Target, an enoyl-ACP reductase-like protein from bacteria: MKKTGSITILTASSTAARLPGTAGLAAINGALEIMVPILAKDLKPIRVNAISPGVIDTPWWNFLNEKDKQETFRQFSQQIPVGRIGAAEEIAQAIAGVVTNNYLNGSVIFCHGGLS

Starting nanobody, numbered sequentially along its chain: QVQLVESGGGLVQPGGRLRLSCAASGFTFSLYNMQWYRQSPGTERELVAAILNNGSYTDYGDSVKGRFTISRDNAKTTVYLEMNSLKPEDTATYYCSASDYTTQYWGRGTQVTVSS

Predicted structure:
Amino acid sequence: MKKTGSITILTASSTAARLPGTAGLAAINGALEIMVPILAKDLKPIRVNAISPGVIDTPWWNFLNEKDKQETFRQFSQQIPVGRIGAAEEIAQAIAGVVTNNYLNGSVIFCHGGLS
Amino acid sequence: QVQLVESGGGLVQPGGRLRLSCAASGFTFSLYNMQWYRQSPGTERELVAAILNNGSYTDYGDSVKGRFTISRDNAKTTVYLEMNSLKPEDTATYYCSASDYTTQYWGRGTQVTVSS
């Protein structure tokens, strides 16, 4: 059976992987970042890429009440170089980019507005 | 098919207590943040309580802090709301909700009436 297409991996938020108490999550993200270029070689001609998102405004944040959510977003906006929280559509655009560009292979794309 | 089924509502006197349950199916429960919302006629739906997917963080609307407790049992795929010191102002339809990075699901709701 001939396989065609691409695999796009969403890693956990890179911000969460850097916080105290998240060493396990950071190890998983680090493993995926190393694996992606290797998987691109192993699974040829299937392309393999990953998107590593930053802080994105999604329903995920509904574990906070509205006041606490807005304060959290304000604090992150001060740390993010582009000065704002990302939109879910912006992550979707990044995914579409790696899906449709046949020369993107083995890449981890950090989509986080400059927050490292 | 995703389902969220609330139970435990009813009529209770002021100062009374109730325990609401929400049984979830059709999705990977441990990946979702869970919430309870409520709505009275003529008002907007408001957040009552929220809990992170792993249960390690909870948040509450200001009017219920100290009186209500949210918890979850990931093995039973169920979220709970313990409601103590109930007031007439707590009269509403209570809705279970589940959210992830892209999606928010809603239950049908259960009625809580606090009246002498």

All structures here are computed rather than measured, so every effect on binding is a prediction.

## Candidate 1

Is a nanobody with serine in place of Asn33, asparagine in place of Asp59 and methionine in place of Tyr101 predicted to bind more strongly or more weakly?

More strongly, and it becomes the baseline. In CDR1, Ser33 keeps the hydrogen bond to target Trp60's backbone. In CDR2, Asp59 sits near target Asp68, whereas neutral Asn59 avoids that likely repulsion and bonds to the backbone of target Asn62 and Leu64. In CDR3, Met101 trades packing on target Thr58 for Pro53, Ile56 and Trp61 while keeping Trp60. The pose also shifts, so no single edit can take the credit.

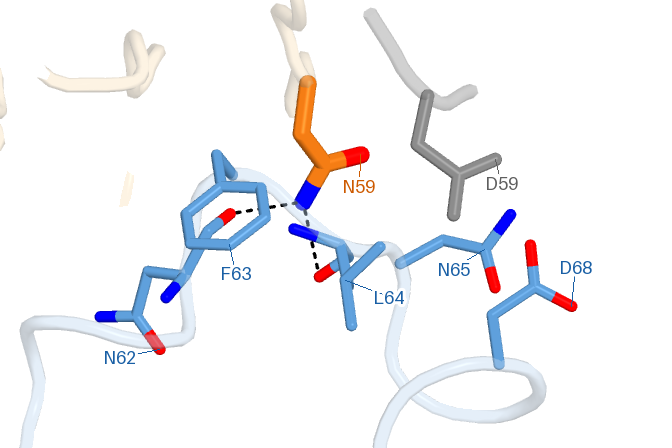
Asparagine in place of binder Asp59, with the old side chain gray, the new one orange, and target Asn62 through Asn65 and Asp68 blue. These views use one predicted model apiece and draw its polar contacts as dashes; the text counts only contacts that most of the models share.

## Candidate 2

Indicate whether tyrosine in place of Asn54, glycine in place of Ser99 and leucine in place of Gln104 raise, lower or preserve predicted binding.

They lower it sharply, and no reliable pose emerges. In the baseline, Asn54 bonds to target Gly21's backbone, while CDR3's Ser99 and Gln104 rest on target Pro59. Tyrosine may be too bulky beside Gly21, and glycine may loosen the loop.

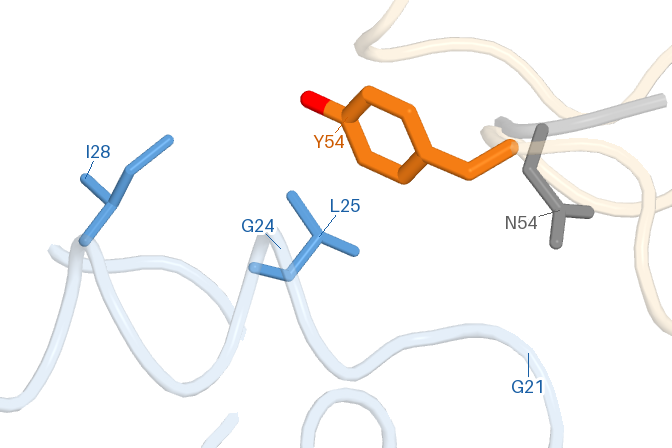
Tyrosine in place of binder Asn54, with target Gly21, Gly24, Leu25 and Ile28.

## Candidate 3

Is the candidate with isoleucine in place of Ala50, valine in place of Ile51 and tryptophan in place of Thr102 predicted to be the better binder?

No, predicted far worse, with its placement uncertain. Baseline Ala50 lies against target Asn62, Ile51 only grazes target Phe63, and Thr102 meets target Leu10 and Ile91. Enlarging either small side chain could crowd the interface.

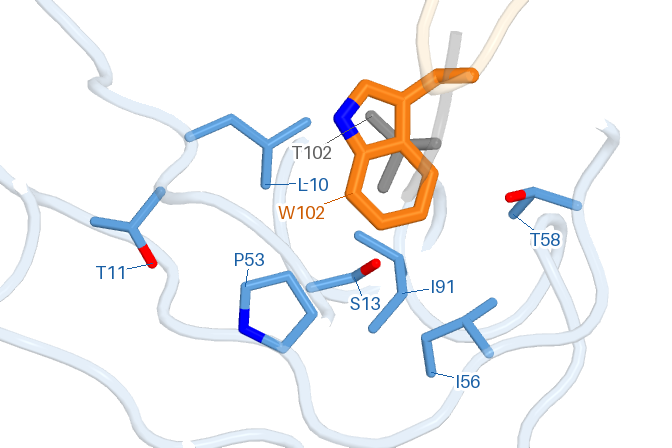
Tryptophan in place of binder Thr102, with target residues including Leu10, Pro53 and Ile91.

## Candidate 4

Are leucine in place of Ile51, tyrosine in place of Leu52 and aspartate in place of Asn59 predicted to strengthen or weaken binding?

To weaken it greatly; the complex cannot be modeled with confidence. Position 51 contributes little contact, but Leu52 nestles against target Trp60 and Phe63, where tyrosine may fit poorly. Aspartate restores the negative charge and, unlike asparagine, has no side-chain hydrogen to donate to the target's backbone.

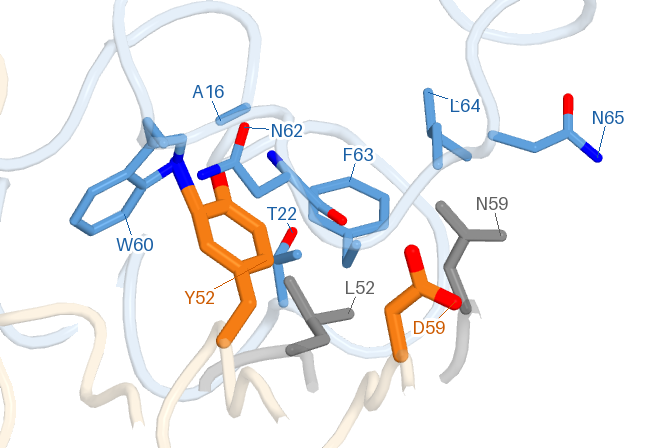
Aspartate in place of binder Asn59 and tyrosine in place of Leu52, with target Trp60 and Asn62 through Asn65.

## Candidate 5

Indicate whether methionine in place of Leu52, leucine in place of Asn53 and lysine in place of Asn59 raise, lower or preserve predicted binding.

They lower it steeply, leaving no dependable pose. Leucine cannot make Asn53's hydrogen bond to target Trp60. The other edits put longer, more flexible chains beside target Phe63, which might also unsettle the fit.

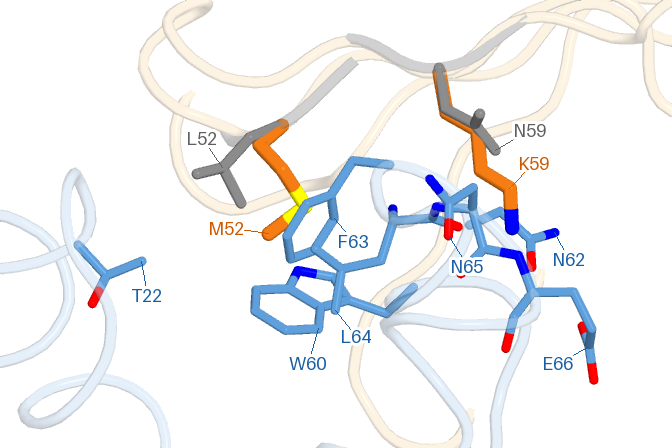
Lysine in place of binder Asn59 and methionine in place of Leu52, laid onto the baseline pose near target Trp60, Phe63 and Asn65.

## Candidate 6

Do arginine in place of Gln35, glycine in place of Ser99 and alanine in place of Thr102 make a better predicted binder?

No, a much worse one, without a trustworthy pose. Gln35 sits at the edge of target Pro59 and Asn62, where arginine adds bulk and charge. The other edits trim side chains that meet target Pro59, Trp60, Leu10 and Ile91, plausibly sacrificing nonpolar packing.

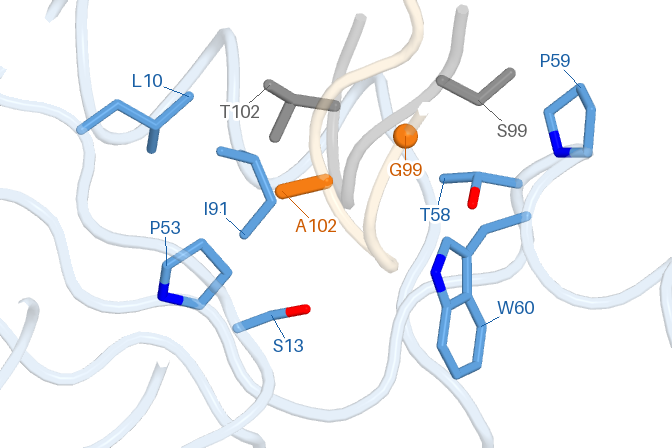
Alanine in place of binder Thr102 and glycine in place of Ser99, with target Leu10, Pro59, Trp60 and Ile91.

## Candidate 7

Are phenylalanine in place of Ile51, arginine in place of Asn53 and tryptophan in place of Tyr57 predicted to strengthen or weaken binding?

To weaken it severely, with no clear binding position. Baseline Asn53 bonds to target Trp60, and Tyr57 leans on target Pro20 and Phe63. Every edit enlarges a CDR2 side chain, perhaps beyond the room available.

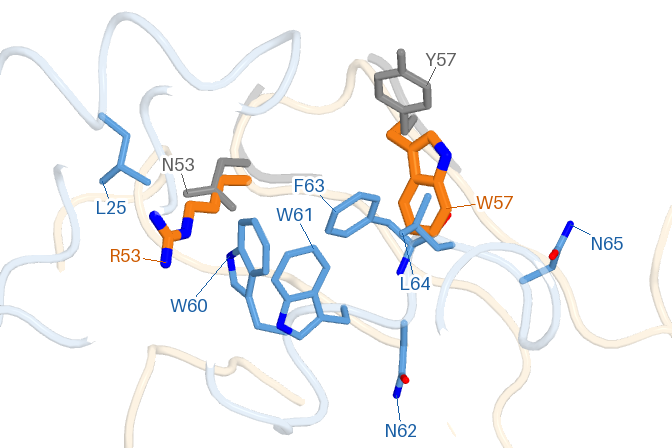
Tryptophan in place of binder Tyr57 and arginine in place of Asn53, laid onto the baseline pose near target Trp60 and Phe63.

## Candidate 8

Indicate whether methionine in place of Ser30, threonine in place of Leu31 and aspartate in place of Asn54 raise, lower or preserve predicted binding.

They raise it, and all three enter the baseline. Ser30 has no stable contact, but Met30 reaches from CDR1 to Gly24 and Ile28 on a target helix. Thr31 preserves the packing on target Leu25 and Ile28. Asp54 stays against target Gly21, though without Asn54's hydrogen bond. The added nonpolar contact is a plausible cause, but is not tested alone.

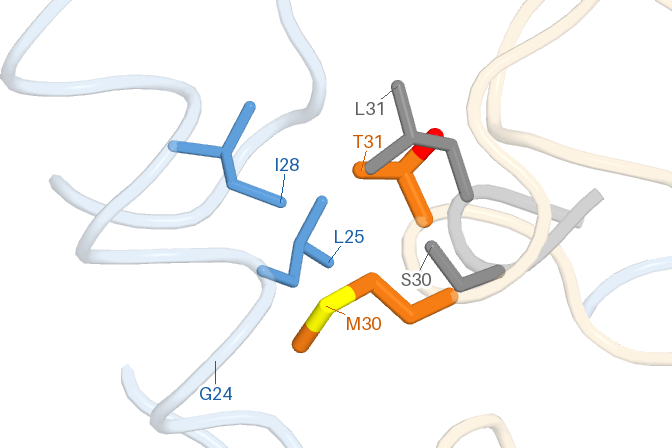
Threonine in place of binder Leu31 and methionine in place of Ser30, with target Gly24, Leu25 and Ile28.

## Candidate 9

Is the candidate with arginine in place of Ser33, serine in place of Asn59 and aspartate in place of Ser99 predicted to be the better binder?

No, predicted far worse, and its pose is unresolved. Both baseline serines touch target Trp60, whose ring may tolerate nearby buried charges poorly. Ser59 may be too short to reproduce asparagine's bonds to the target backbone.

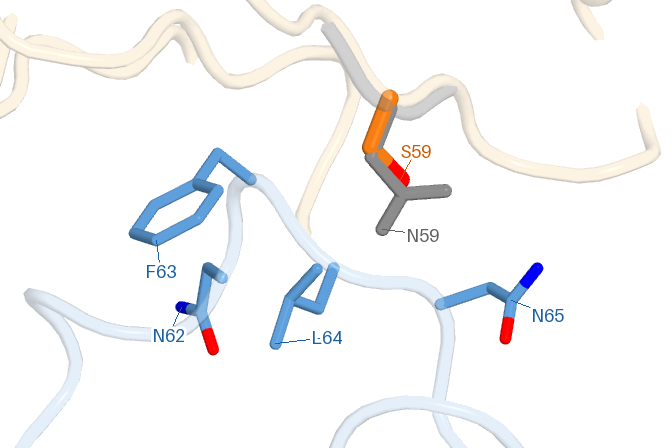
Serine in place of binder Asn59, laid onto the baseline pose near target Asn62 through Asn65.

## Candidate 10

Are tyrosine in place of Thr31, serine in place of Leu52 and asparagine in place of Asp54 predicted to strengthen or weaken binding?

To weaken it. Tyr31 adds contact with target Ala12 and a backbone bond to target Trp60. However, Ser52 gives up leucine's packing on target Gly21 and Trp60, Asn54 only skims Gly21, and binder Asn53 loses its hydrogen bond. The CDR2 losses appear to outweigh the gains.

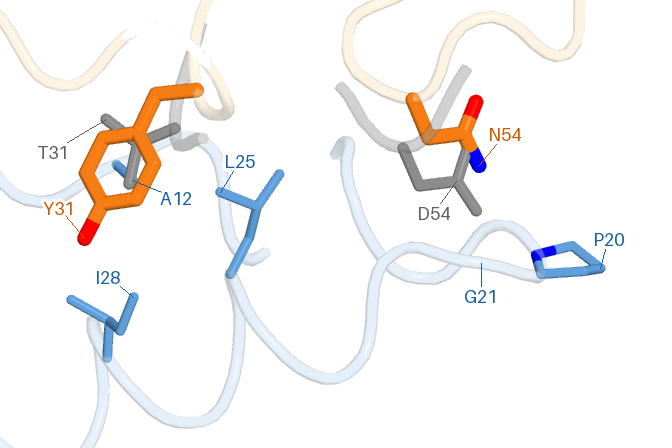
Tyrosine in place of binder Thr31 and asparagine in place of Asp54, with target Ala12, Gly21, Leu25 and Ile28.

## Candidate 11

Indicate whether methionine in place of Ser33, serine in place of Gln35 and phenylalanine in place of Thr103 raise, lower or preserve predicted binding.

They lower it. Met33 spreads onto target Asn62 and Phe63 but forfeits the bond to Trp60's backbone. Ser35 falls out of reach, while Phe103 settles on target Leu10. Binder Ser99 also loses target Pro59, suggesting that extra bulk rearranges the fit without improving it.

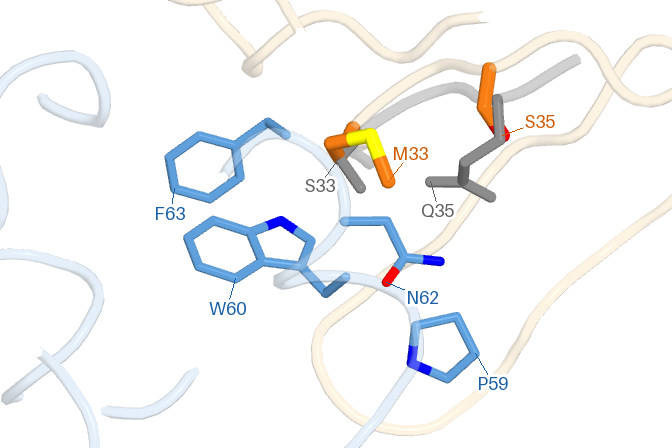
Methionine in place of binder Ser33 and serine in place of Gln35, with target Pro59, Trp60, Asn62 and Phe63.

## Candidate 12

Do leucine in place of Met30, proline in place of Leu52 and leucine in place of Tyr57 make a better predicted binder?

No, a far worse one. Leu30 loses target Gly24, Pro52 loses target Gly21 and Trp60, and Leu57 merely brushes target Phe63, on which tyrosine rests. Each replacement is nonpolar, so reach and shape seem to matter too.

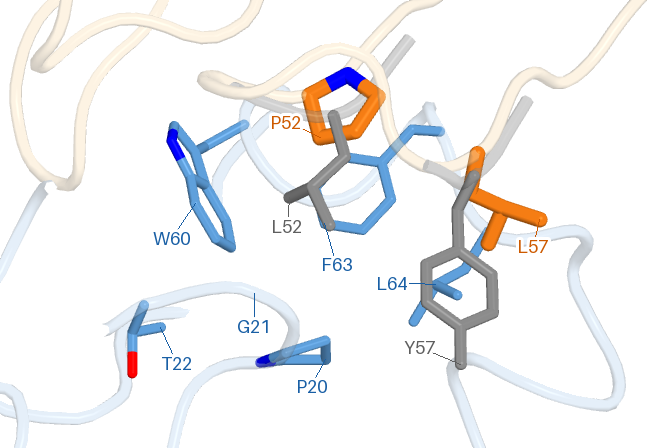
Proline in place of binder Leu52 and leucine in place of Tyr57, with target Gly21, Trp60, Phe63 and Leu64.

## Candidate 13

Are proline in place of Thr28, proline in place of Thr31 and methionine in place of Leu52 predicted to strengthen or weaken binding?

To weaken it. Both CDR1 prolines lose touch with target Ile28, although Pro31 gains target Ala12 and a backbone bond to Trp60. Met52 misses target Trp60, and binder Asn53's bond to it disappears. As in candidate 10, a looser CDR2 hold on this tryptophan may be costly.

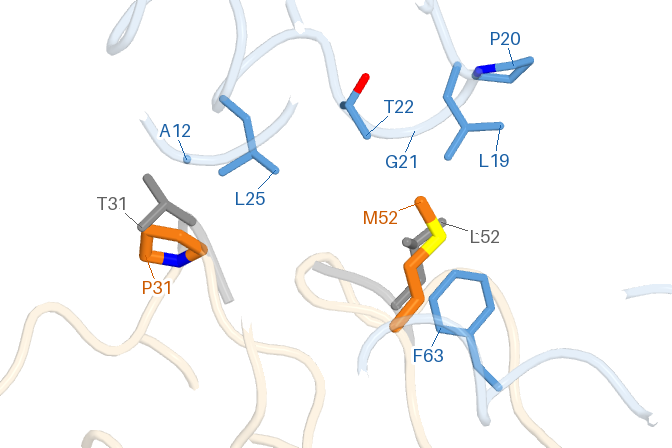
Methionine in place of binder Leu52 and proline in place of Thr31, with target Ala12, Gly21, Leu25 and Phe63.

## Candidate 14

Indicate whether asparagine in place of Ser33, glycine in place of Asn53 and glutamate in place of Asp54 raise, lower or preserve predicted binding.

They lower it greatly. Asn33 retains serine's contacts, but Gly53 has no side chain to bond with target Trp60, and the longer Glu54 hardly meets target Gly21. The pose moves and binder Thr31 leaves target Leu25 and Ile28, hinting that these CDR2 residues help position CDR1.

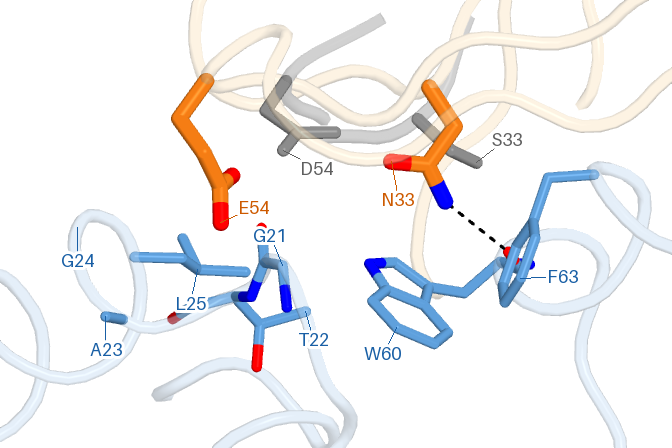
Asparagine in place of binder Ser33 and glutamate in place of Asp54, with target Gly21, Leu25, Trp60 and Phe63.

## Candidate 15

Is the candidate with alanine in place of Thr58, alanine in place of Ser99 and valine in place of Thr102 predicted to be the better binder?

Yes, predicted better, and it becomes the baseline. The contacts alone do not explain why: binder position 58 remains peripheral, Ala99 still meets target Pro59 and Trp60, and Val102 keeps target Leu10 and Ile91 while losing Pro53. Removing hydroxyls with little change in size may suit these nonpolar surfaces.

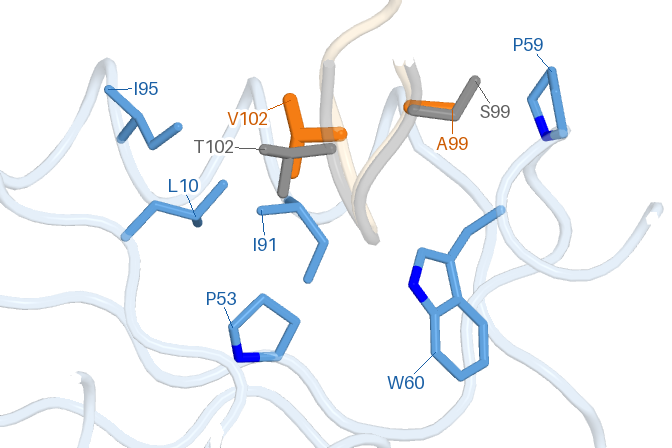
Valine in place of binder Thr102 and alanine in place of Ser99, with target Leu10, Pro59, Trp60 and Ile91.

## Candidate 16

Are leucine in place of Tyr57, arginine in place of Asn59 and valine in place of Asp100 predicted to strengthen or weaken binding?

To weaken it greatly. Leu57 and Arg59 keep their predecessors' contacts, so these offer no explanation. Val100 exchanges a backbone bond to target Thr58 for packing on target Ala12, though binder Met101 now bonds to Thr58. Indirect losses may matter more: binder Leu52 and Asp54 lose interactions with target Gly21, and Met101 leaves target Trp61.

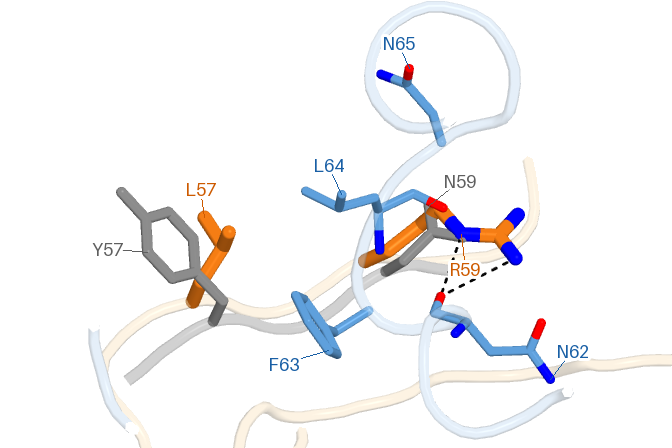
Arginine in place of binder Asn59 and leucine in place of Tyr57, with target Asn62 through Asn65.

## Candidate 17

Indicate whether phenylalanine in place of Tyr32, valine in place of Ala99 and asparagine in place of Asp100 raise, lower or preserve predicted binding.

They lower it sharply. Phe32 loses a faint contact with target Trp60, and Asn100 loses the backbone bond to target Thr58. Val99 touches the same residues as alanine, but its bulk may displace its neighbors. Binder Ser33 and Asp54 lose their bonds to target Trp60 and Gly21, and new bonds from binder Gln35 apparently cannot compensate.

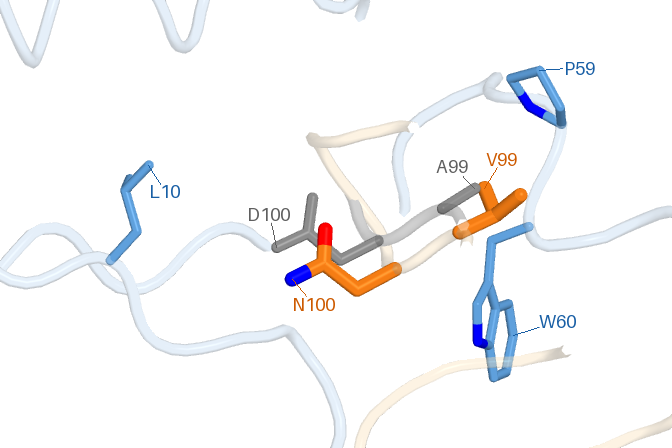
Valine in place of binder Ala99 and asparagine in place of Asp100, with target Leu10, Pro59 and Trp60.

## Candidate 18

Do glutamate in place of Thr31, asparagine in place of Ser33 and tyrosine in place of Asp54 make a better predicted binder?

No, a much worse one. Asn33 preserves the bond to target Trp60, but Glu31 loses its packing on target Leu25 and Ile28, probably because charge suits them poorly. Tyr54 abandons target Gly21, and binder Met30 loses target Gly24 and Ile28.

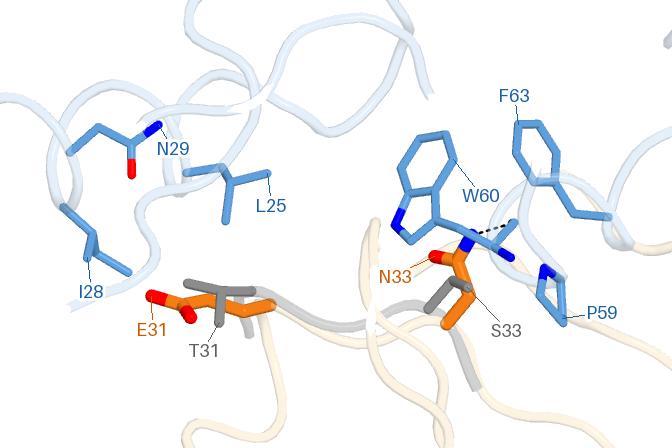
Glutamate in place of binder Thr31 and asparagine in place of Ser33, with target Leu25, Ile28, Trp60 and Phe63.

## What the predictions favor

The best design is candidate 15, which also carries the edits of candidates 1 and 8. It has a confidently modeled interface and is predicted to bind far better than the starting nanobody.

Final sequence: QVQLVESGGGLVQPGGRLRLSCAASGFTFMTYSMQWYRQSPGTERELVAAILNDGSYANYGDSVKGRFTISRDNAKTTVYLEMNSLKPEDTATYYCSAADMVTQYWGRGTQVTVSS

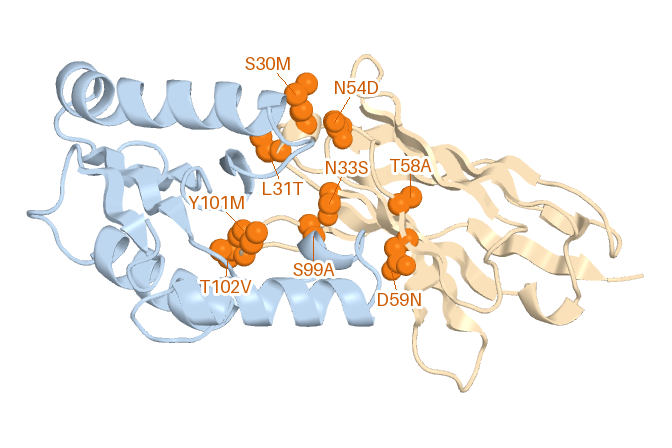
The final complex, with the target pale blue, the binder pale orange and side chains that differ from the start as orange spheres.

Because the edits come in groups, preferences at single positions are inferences. The interface centers on the target loop from Pro59 to Asn65, especially Trp60 and Phe63. Against it, the predictions favor small hydrogen-bonding Ser33, nonpolar Leu52, aromatic Tyr57 and neutral amides at binder positions 53 and 59.

On one flank, the binder's long Met30 and compact Thr31 cover the target helix at Gly24, Leu25 and Ile28, while short Asp54 sits against target Gly21. In CDR3, Asp100's backbone bonds to target Thr58, and nonpolar side chains are favored around it: small Ala99 on target Pro59 and Trp60, flexible Met101 on target Pro53, Ile56, Trp60 and Trp61, and Val102 on target Leu10 and Ile91.

The predictions argue against charge at binder positions 31, 33, 59 and 99, added bulk at 33, 54 or 102, glycine at 53 or 99, and replacing Leu52. They disfavor new contacts that come at the expense of the hold on target Trp60, Gly21 or the neighboring helix.